User: A phenylalanine stands out in this site on bacterial single-stranded DNA-binding protein, on a strand just before a glycine-rich loop. How does a 65-residue minibinder meet it?

The target sequence is: MAGVNKVILVGRLGRDPEMTYTPSGMAVCKFSIATSKKRKDGNEVTAWHRCTAFGKSGEIIGQYMSKGRELYVEGEIQYGQYEKDGITRYTTDIIVNQFTFIGGRGGGQDSSSQDDSYQNYDSGQGNSNYQNTPQQGPPPQHQMPPDDDIPF

The starting binder is: SPQEVAEDREDLMILYRAFMQARAIMLRRLRDEGLSPEQLRDYMDFLGRMYRDMQGIIRRLRAAQ

Co-folded model of the target and the binder:
């Protein structure tokens, strides 16, 4: 075994997902998941996890998720870097392998959620990966958090 | 086209799994804790949109048969 690279996150989106497409037409969905932890001194600490989902999973996340909605994500950590103004910047991203809609409150139906989506045809975007079965989601959560406080 | 049919089948499979998991979570919360009227409406709207989208895919697949 070459090791394990696994991240599990349950949290709420801090803003609507950003959708972009590669030149070959593959969807790239970028979003951030907030998780919060209450410290023993009563202060709350929020961590933001940058996530990227590709392909059909990315399209579905981008179509149905919006600011404040809950999402379960399984993925892996990917480290990267880029240059801006001559300065090297380091990034940490979560590449999404699986997701589960948890539901819950939020502004998830605030706008344009009633639009008929135009089908985006790209004949170069073949998913020949029919050996991939959809993964089972995590066990359901038994509680509904009232705001951004999400049980694990 | 065969490729469009394959894409629709994959989309349907992924969306169906996501729908059934979300519905199961909603039903468990309703049973165990209850949901406010606002929470229930949000769940039903969210699930309803997914359901309508799945029905659209199913209609396309049937028309391709």
């Amino acid at each position: 075994m070459a090791g394990v690279n696994k991240v599990i996150l349950v949290g709420r989106l801090g803003r609507d997902p950003e959708m972009t497409y590669t030149p070959s037409g593959m969807a790239v969905c970028k979003f951030s998941i907030a998780t919060s932890k209450k410290r023993k001194d009563g202060n709350e600490v929020t961590a933001w996890h940058r996530c990227t989902a590709f392909g059909k999973s990315g399209e579905i996340i981008g179509q149905y998720m919006s600011k404040g909605r809950e999402l379960y994500v399984e993925g892996e950590i990917q480290y990267g870097q880029y240059e801006k103004d001559g300065i090297t910047r380091y990034t940490t991203d979560i590449i999404v392998n699986q997701f589960t809609f948890i539901g819950g409150r939020g502004g998830g139906q605030d706008s344009s959620s009633q639009d008929d989506s135009y089908q985006n045809y790209d004949s170069g975007q073949g998913n020949s990966n029919y050996q991939n079965t959809p993964q089972q989601g995590p066990p359901p959560q038994h509680q509904m958090p009232p705001d951004d406080d999400i049980p694990f | 086209s065969p490729q469009e049919v394959a894409e629709d089948r994959e989309d349907l499979m992924i969306l169906y799994r996501a729908f059934m998991q979300a519905r199961a979570i909603m039903l468990r919360r309703l049973r165990d804790e209850g949901l406010s009227p606002e929470q229930l409406r949000d769940y039903m709207d969210f699930l309803g949109r997914m359901y309508r989208d799945m029905q659209g895919i199913i209609r396309r697949l049937r028309a391709a048969q």

Reply: That is the target's Phe101, which joins its Ile60 and Tyr64 in a hydrophobic patch bordered by Lys56 and Arg69. The binder lays two helices across it. All structures and effects here come from computation, not experiment. Each round makes swaps in the template, the best binder so far, and is compared with it.

User: What do E10R and I25L do in the first round?

Reply: The binder's Glu10 has no steady partner, while Ile25 rests on target Ile102. The variant is predicted to bind worse and is dropped. It has no reliable pose, so neither the charge reversal nor the altered branching can be singled out.

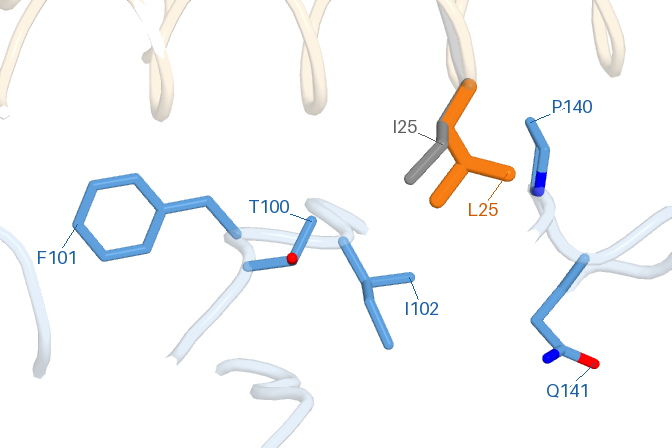
I25L near target Thr100, Phe101 and Ile102, overlaid on the template's pose, with the old side chain gray, the new one orange and target residues blue. Each close-up shows one of several predicted models, with close polar atoms joined by dashes; the text follows the consensus of the predictions, so the two can differ.

User: What about D53H?

Reply: Asp53, on the binder's second helix, hydrogen-bonds to target Gln63 and Tyr64. Predicted affinity increases, and D53H enters the template. The pose shifts, and histidine keeps only the Tyr64 bond. A largely neutral ring may suit this edge of the patch better than a carboxylate.

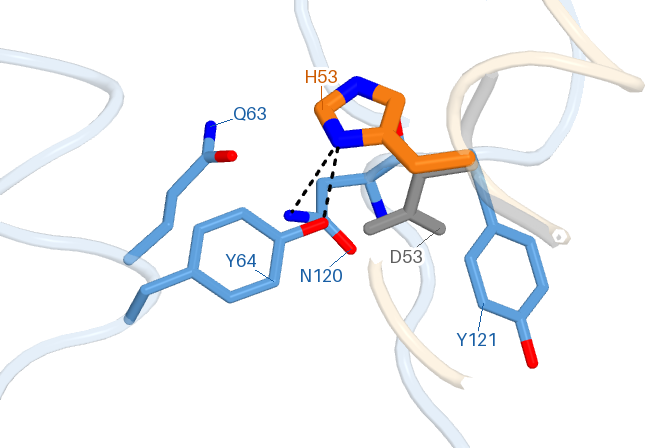
D53H beside target Gln63 and Tyr64, with the old binder laid onto the new pose.

User: And Q21T with R29W?

Reply: On the first helix, Gln21 lies against target Thr100 and hydrogen-bonds to it, while Arg29 forms a salt bridge with target Glu70. Predicted binding is greatly reduced, so neither is kept. No pose can be trusted. Threonine is a poorer helix former and tryptophan cannot make the salt bridge, so either could contribute.

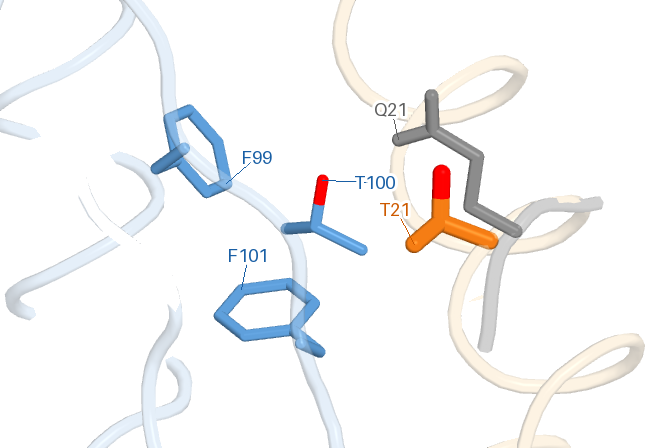
Q21T near target Phe99, Thr100 and Phe101, overlaid on the template's pose.

User: How do R41T and D42K fare?

Reply: The binder's Arg41 makes no lasting contact, but Asp42 pairs with target Arg69. This is a much poorer predicted binder, with no dependable pose, and the template stays. Lysine facing arginine would turn attraction into repulsion, though R41T may share the blame.

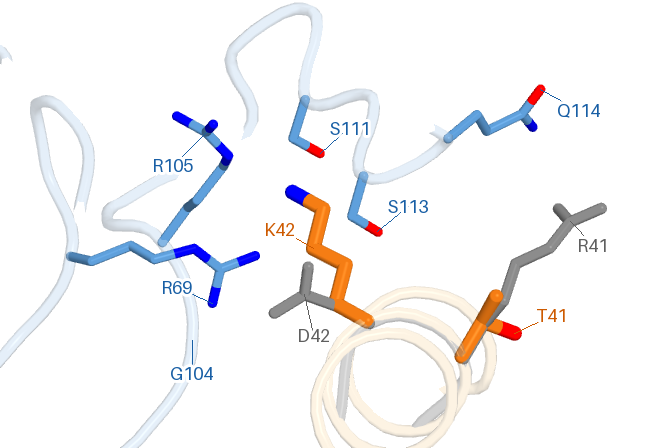
D42K and R41T near target Arg69, Gly104 and Arg105, overlaid on the template's pose.

User: What happens with A22L alone?

Reply: The binder's Ala22 touches target Phe101. With leucine, predicted affinity decreases, so the swap is set aside. The placement becomes uncertain, leaving no contacts to explain why, but extra hydrophobic bulk is apparently not enough here.

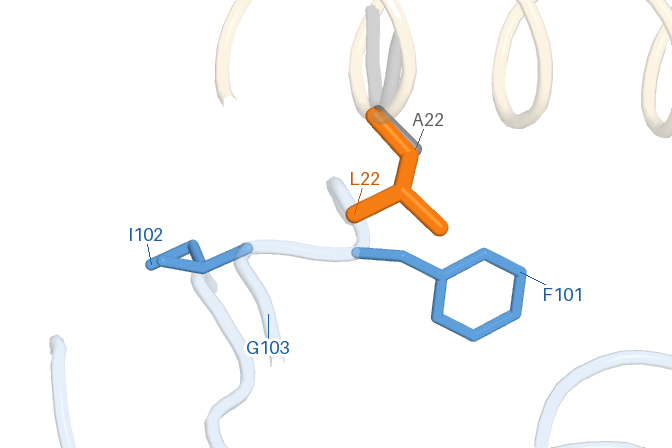
A22L near target Phe101, Ile102 and Gly103, overlaid on the template's pose.

User: Suppose R52F comes with H53Y?

Reply: The binder's Arg52 has no regular partner, and His53 holds the hydrogen bond to target Tyr64. The pair is predicted to bind far worse and is discarded. Without a credible pose, it is only a guess that neighboring large aromatics fit this edge badly.

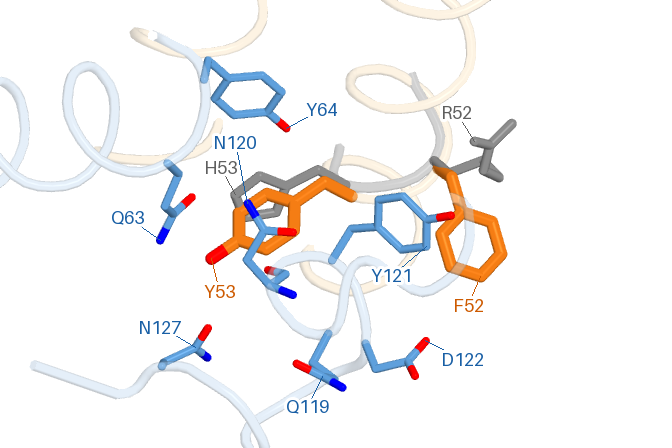
H53Y and R52F near target Gln63 and Tyr64, overlaid on the template's pose.

User: What of A22P plus D42H?

Reply: Ala22 sits against target Phe101, and Asp42 bridges to target Arg69. Predicted affinity decreases sharply, and both swaps are left behind. No clear pose emerges. Proline tends to break a helix and histidine removes the negative charge, so both are plausible causes.

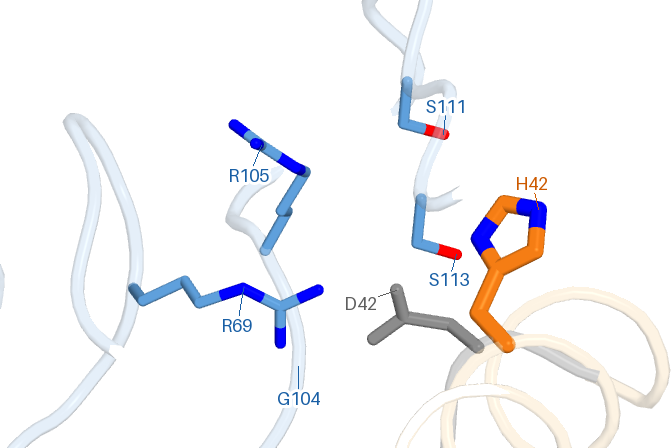
D42H near target Arg69, Gly104 and Arg105, overlaid on the template's pose.

User: And A22Q?

Reply: This again replaces the alanine touching target Phe101. Predicted binding is improved, and A22Q joins the template. Glutamine still lies against the ring, in a shifted pose. Unlike leucine, it has a slim stem and a polar tip, which may suit a spot between the ring and the target's loop backbone.

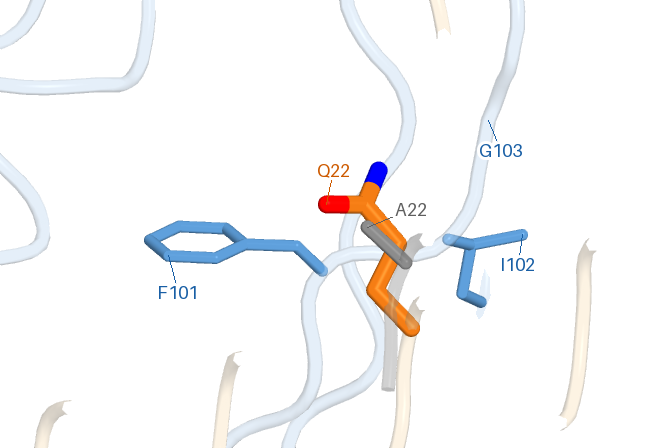
A22Q beside target Phe101, Ile102 and Gly103.

User: What does E7D with F46M do?

Reply: In the template, Glu7 leans on target Lys56 and forms a salt bridge with it, while Phe46 contacts target Tyr64, Arg69 and Phe101. The result is a poorer predicted binder and is not carried forward. The pose moves, Asp7 touches Lys56 without the bridge, and Met46 keeps the aromatics but loses Arg69. Aspartate may be too short, but the two effects are entangled.

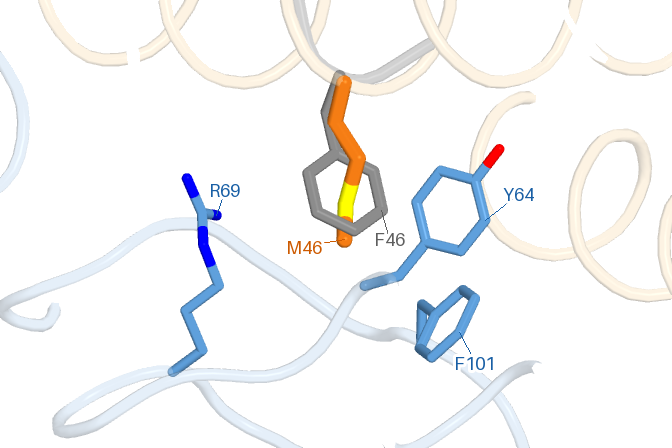
F46M among target Tyr64, Arg69 and Phe101, with the old binder laid onto the new pose.

User: How about R9M and D11M?

Reply: The binder's Arg9 has no steady contact, and Asp11 sits against target Lys56 in a salt bridge. This variant is predicted to bind far better, and it becomes the template. Met9 still finds no partner, whereas Met11 lies along target Lys56, Glu59 and Ile60. Covering that helix with a long nonpolar chain probably outweighs the lost bridge, although D11M is never tested alone.

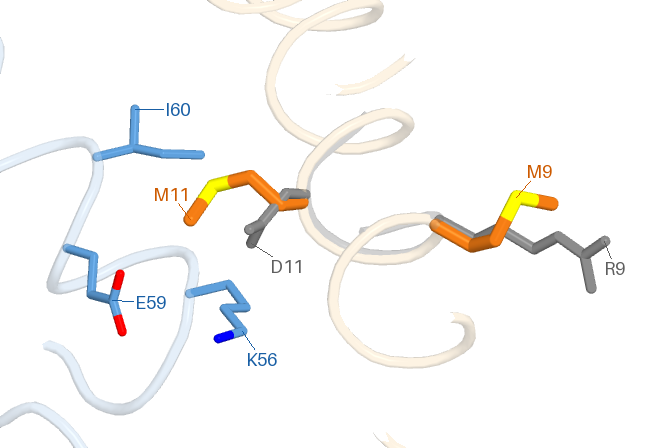
D11M and R9M, shown with target Lys56, Glu59 and Ile60.

User: What follows from Q22Y with H53D?

Reply: The binder's Gln22 now touches target Phe101 and hydrogen-bonds to the target's Ile102 backbone, and His53 bonds to target Tyr64. Predicted binding is essentially unchanged, so the template stands. In a shifted pose, Tyr22 spreads over Phe101, Ile102 and Gly103, and Asp53 bonds to both Gln63 and Tyr64 again. A gain at 22 might offset the reversal at 53. Since tyrosine can fit, size alone seems not to explain the leucine result.

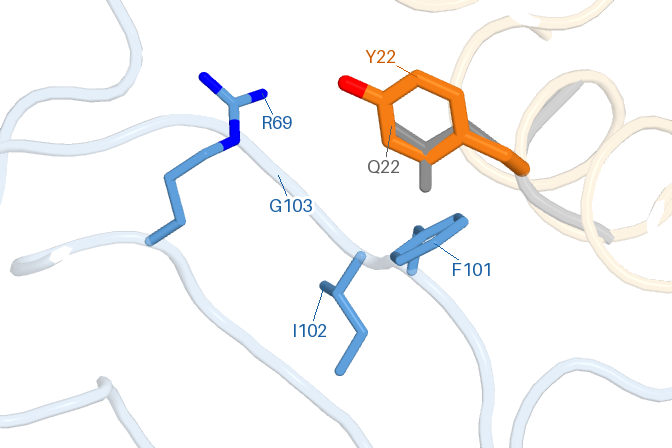
Q22Y near target Phe101, Ile102 and Gly103, with the old binder laid onto the new pose.

User: And Q21A by itself?

Reply: It removes the side chain that rests on target Thr100 and hydrogen-bonds to it. Predicted affinity stays about level, and the swap is not adopted. Alanine only grazes Thr100, while the binder's Arg29 regains its salt bridge with target Glu70. Either the glutamine contributes little or the bridge compensates.

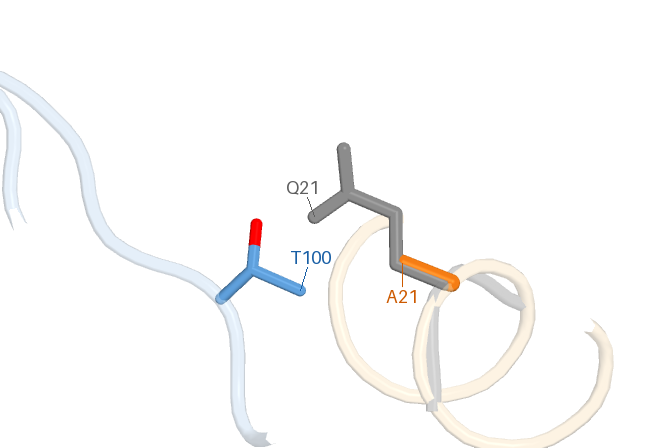
Q21A beside target Thr100, with the old binder laid onto the new pose.

User: What if F46M is paired with E4A?

Reply: The binder's Glu4 has no stable contact, and Phe46 still meets target Tyr64, Arg69 and Phe101. This time the variant is a better predicted binder, and both swaps pass into the template. Ala4 remains unengaged, and Met46 touches Tyr64 and Phe101. Elsewhere, the binder's Gln39 settles against target Gly104, and Asp42 bonds to that glycine's backbone. Flexible methionine may let the helix approach the loop. Both the accompanying swap and the template differ from the earlier F46M round, so methionine's own share is unclear.

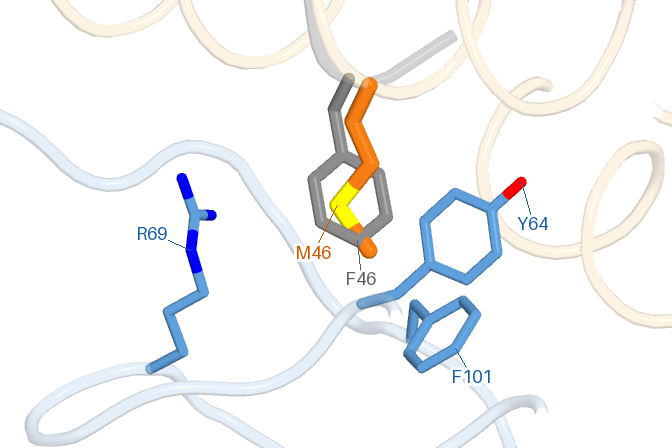
F46M with target Tyr64, Arg69 and Phe101.

User: What about E10Y and I25M?

Reply: By now the binder's Glu10 touches target Lys56, and Ile25 rests on target Ile102. Predicted binding is reduced, so both are rejected. Tyr10 keeps Lys56 and reaches Gln135 in the target's tail, Met25 stays on Ile102, and the binder's Gln21 loses its bond to target Thr100. That loss is a weak explanation, given Q21A. Removing an acid near Lys56 or reshaping position 25 may matter more.

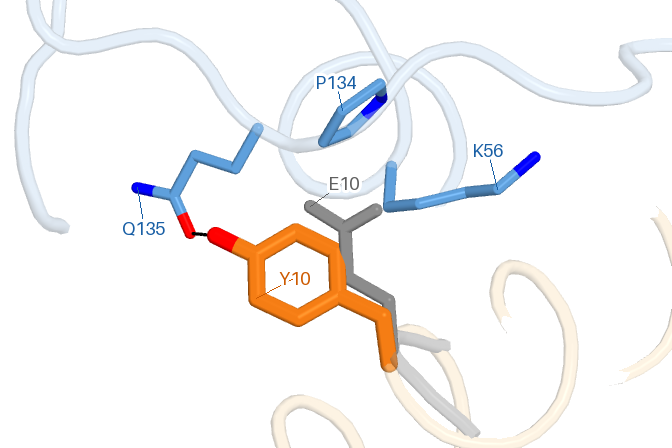
E10Y near target Lys56, Pro134 and Gln135, with the old binder laid onto the new pose.

User: How does M50Y turn out?

Reply: The binder's Met50 nestles against target Tyr64 and Phe101. Predicted affinity decreases steeply, and methionine stays. Tyrosine touches the same rings, but the pose shifts: the binder's Asp42 gains contact with target Gly104, while Met46 comes off Phe101. The rigid ring probably crowds the center of the interface.

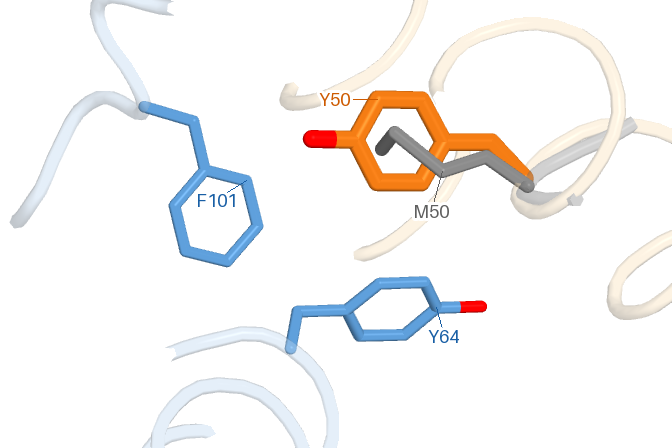
M50Y against target Tyr64 and Phe101, with the old binder laid onto the new pose.

User: And F19Y?

Reply: The binder's Phe19 makes no consistent contact with the target. Predicted binding is much the same, and the template is retained. Tyrosine makes none either, so its hydroxyl presumably has little to influence.

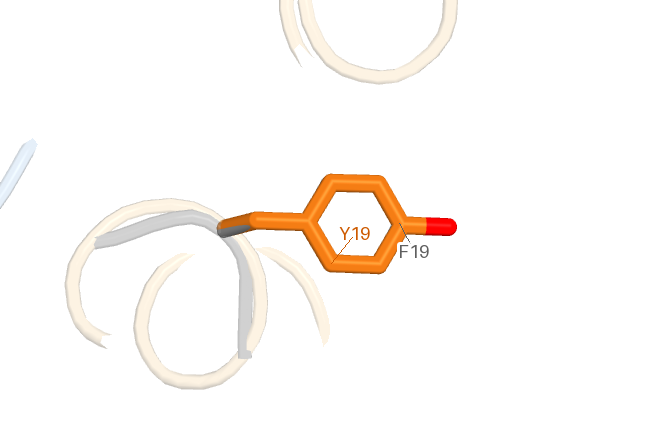
F19Y, with the old binder laid onto the new pose and no target residue close enough to draw.

User: What do D42V and M50I do?

Reply: Asp42 bridges to target Arg69, touches target Arg105, and bonds to the backbone of the target's Gly104 and Arg105. Met50 lies on target Tyr64 and Phe101. The variant is predicted to bind much worse and is dropped, with no convincing pose. Valine cannot make those polar bonds, and isoleucine is shorter and stiffer than methionine, so either could be responsible.

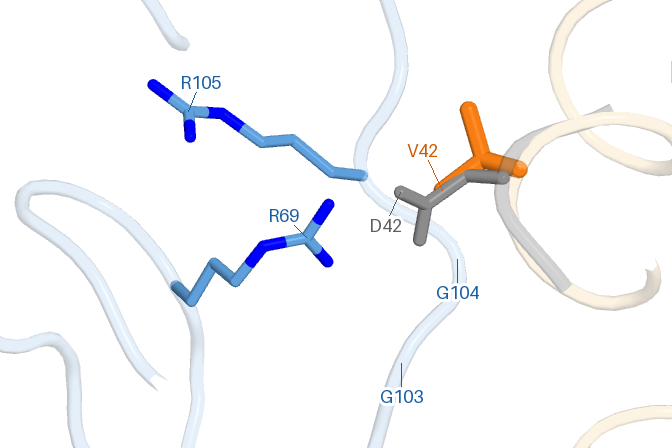
D42V near target Arg69, Gly104 and Arg105, overlaid on the template's pose.

User: Which design is best overall?

Reply: The template carrying E4A, R9M, D11M, A22Q, F46M and D53H. It is predicted to bind far better than the start, and its interface is modelled with confidence.

Its sequence is: SPQAVAEDMEMLMILYRAFMQQRAIMLRRLRDEGLSPEQLRDYMDMLGRMYRHMQGIIRRLRAAQ

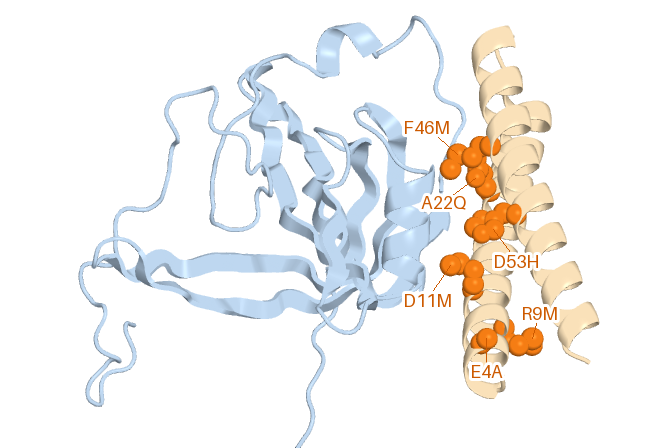
The final complex, with the target pale blue, the binder pale orange and side chains that differ from the start as orange spheres.

User: So what does this target want from a binder?

Reply: The predictions favor a pliable nonpolar center with polar edges. Binder Met46 and Met50 cover target Tyr64 and Phe101, while Ile14, Leu15 and Ala18, never varied, cover the patch from the first helix. Position 11 appears to want a long nonpolar chain reaching target Ile60.

Around that center, they favor glutamine at 22 beside target Phe101, histidine at 53 bonding to target Tyr64, and aspartate at 42 facing target Arg69 and the loop backbone. Glutamate at binder positions 7 and 10 near target Lys56, and isoleucine at 25 on target Ile102, also seem worth keeping, though these and Asp42 change only in paired swaps. Binder position 21 tolerates alanine, and 19 tolerates tyrosine.

The clearest things to avoid are tyrosine at 50 and leucine at 22. Proline in the first helix and loss of the acid at 42 also look risky, since every variant with either is a much poorer predicted binder.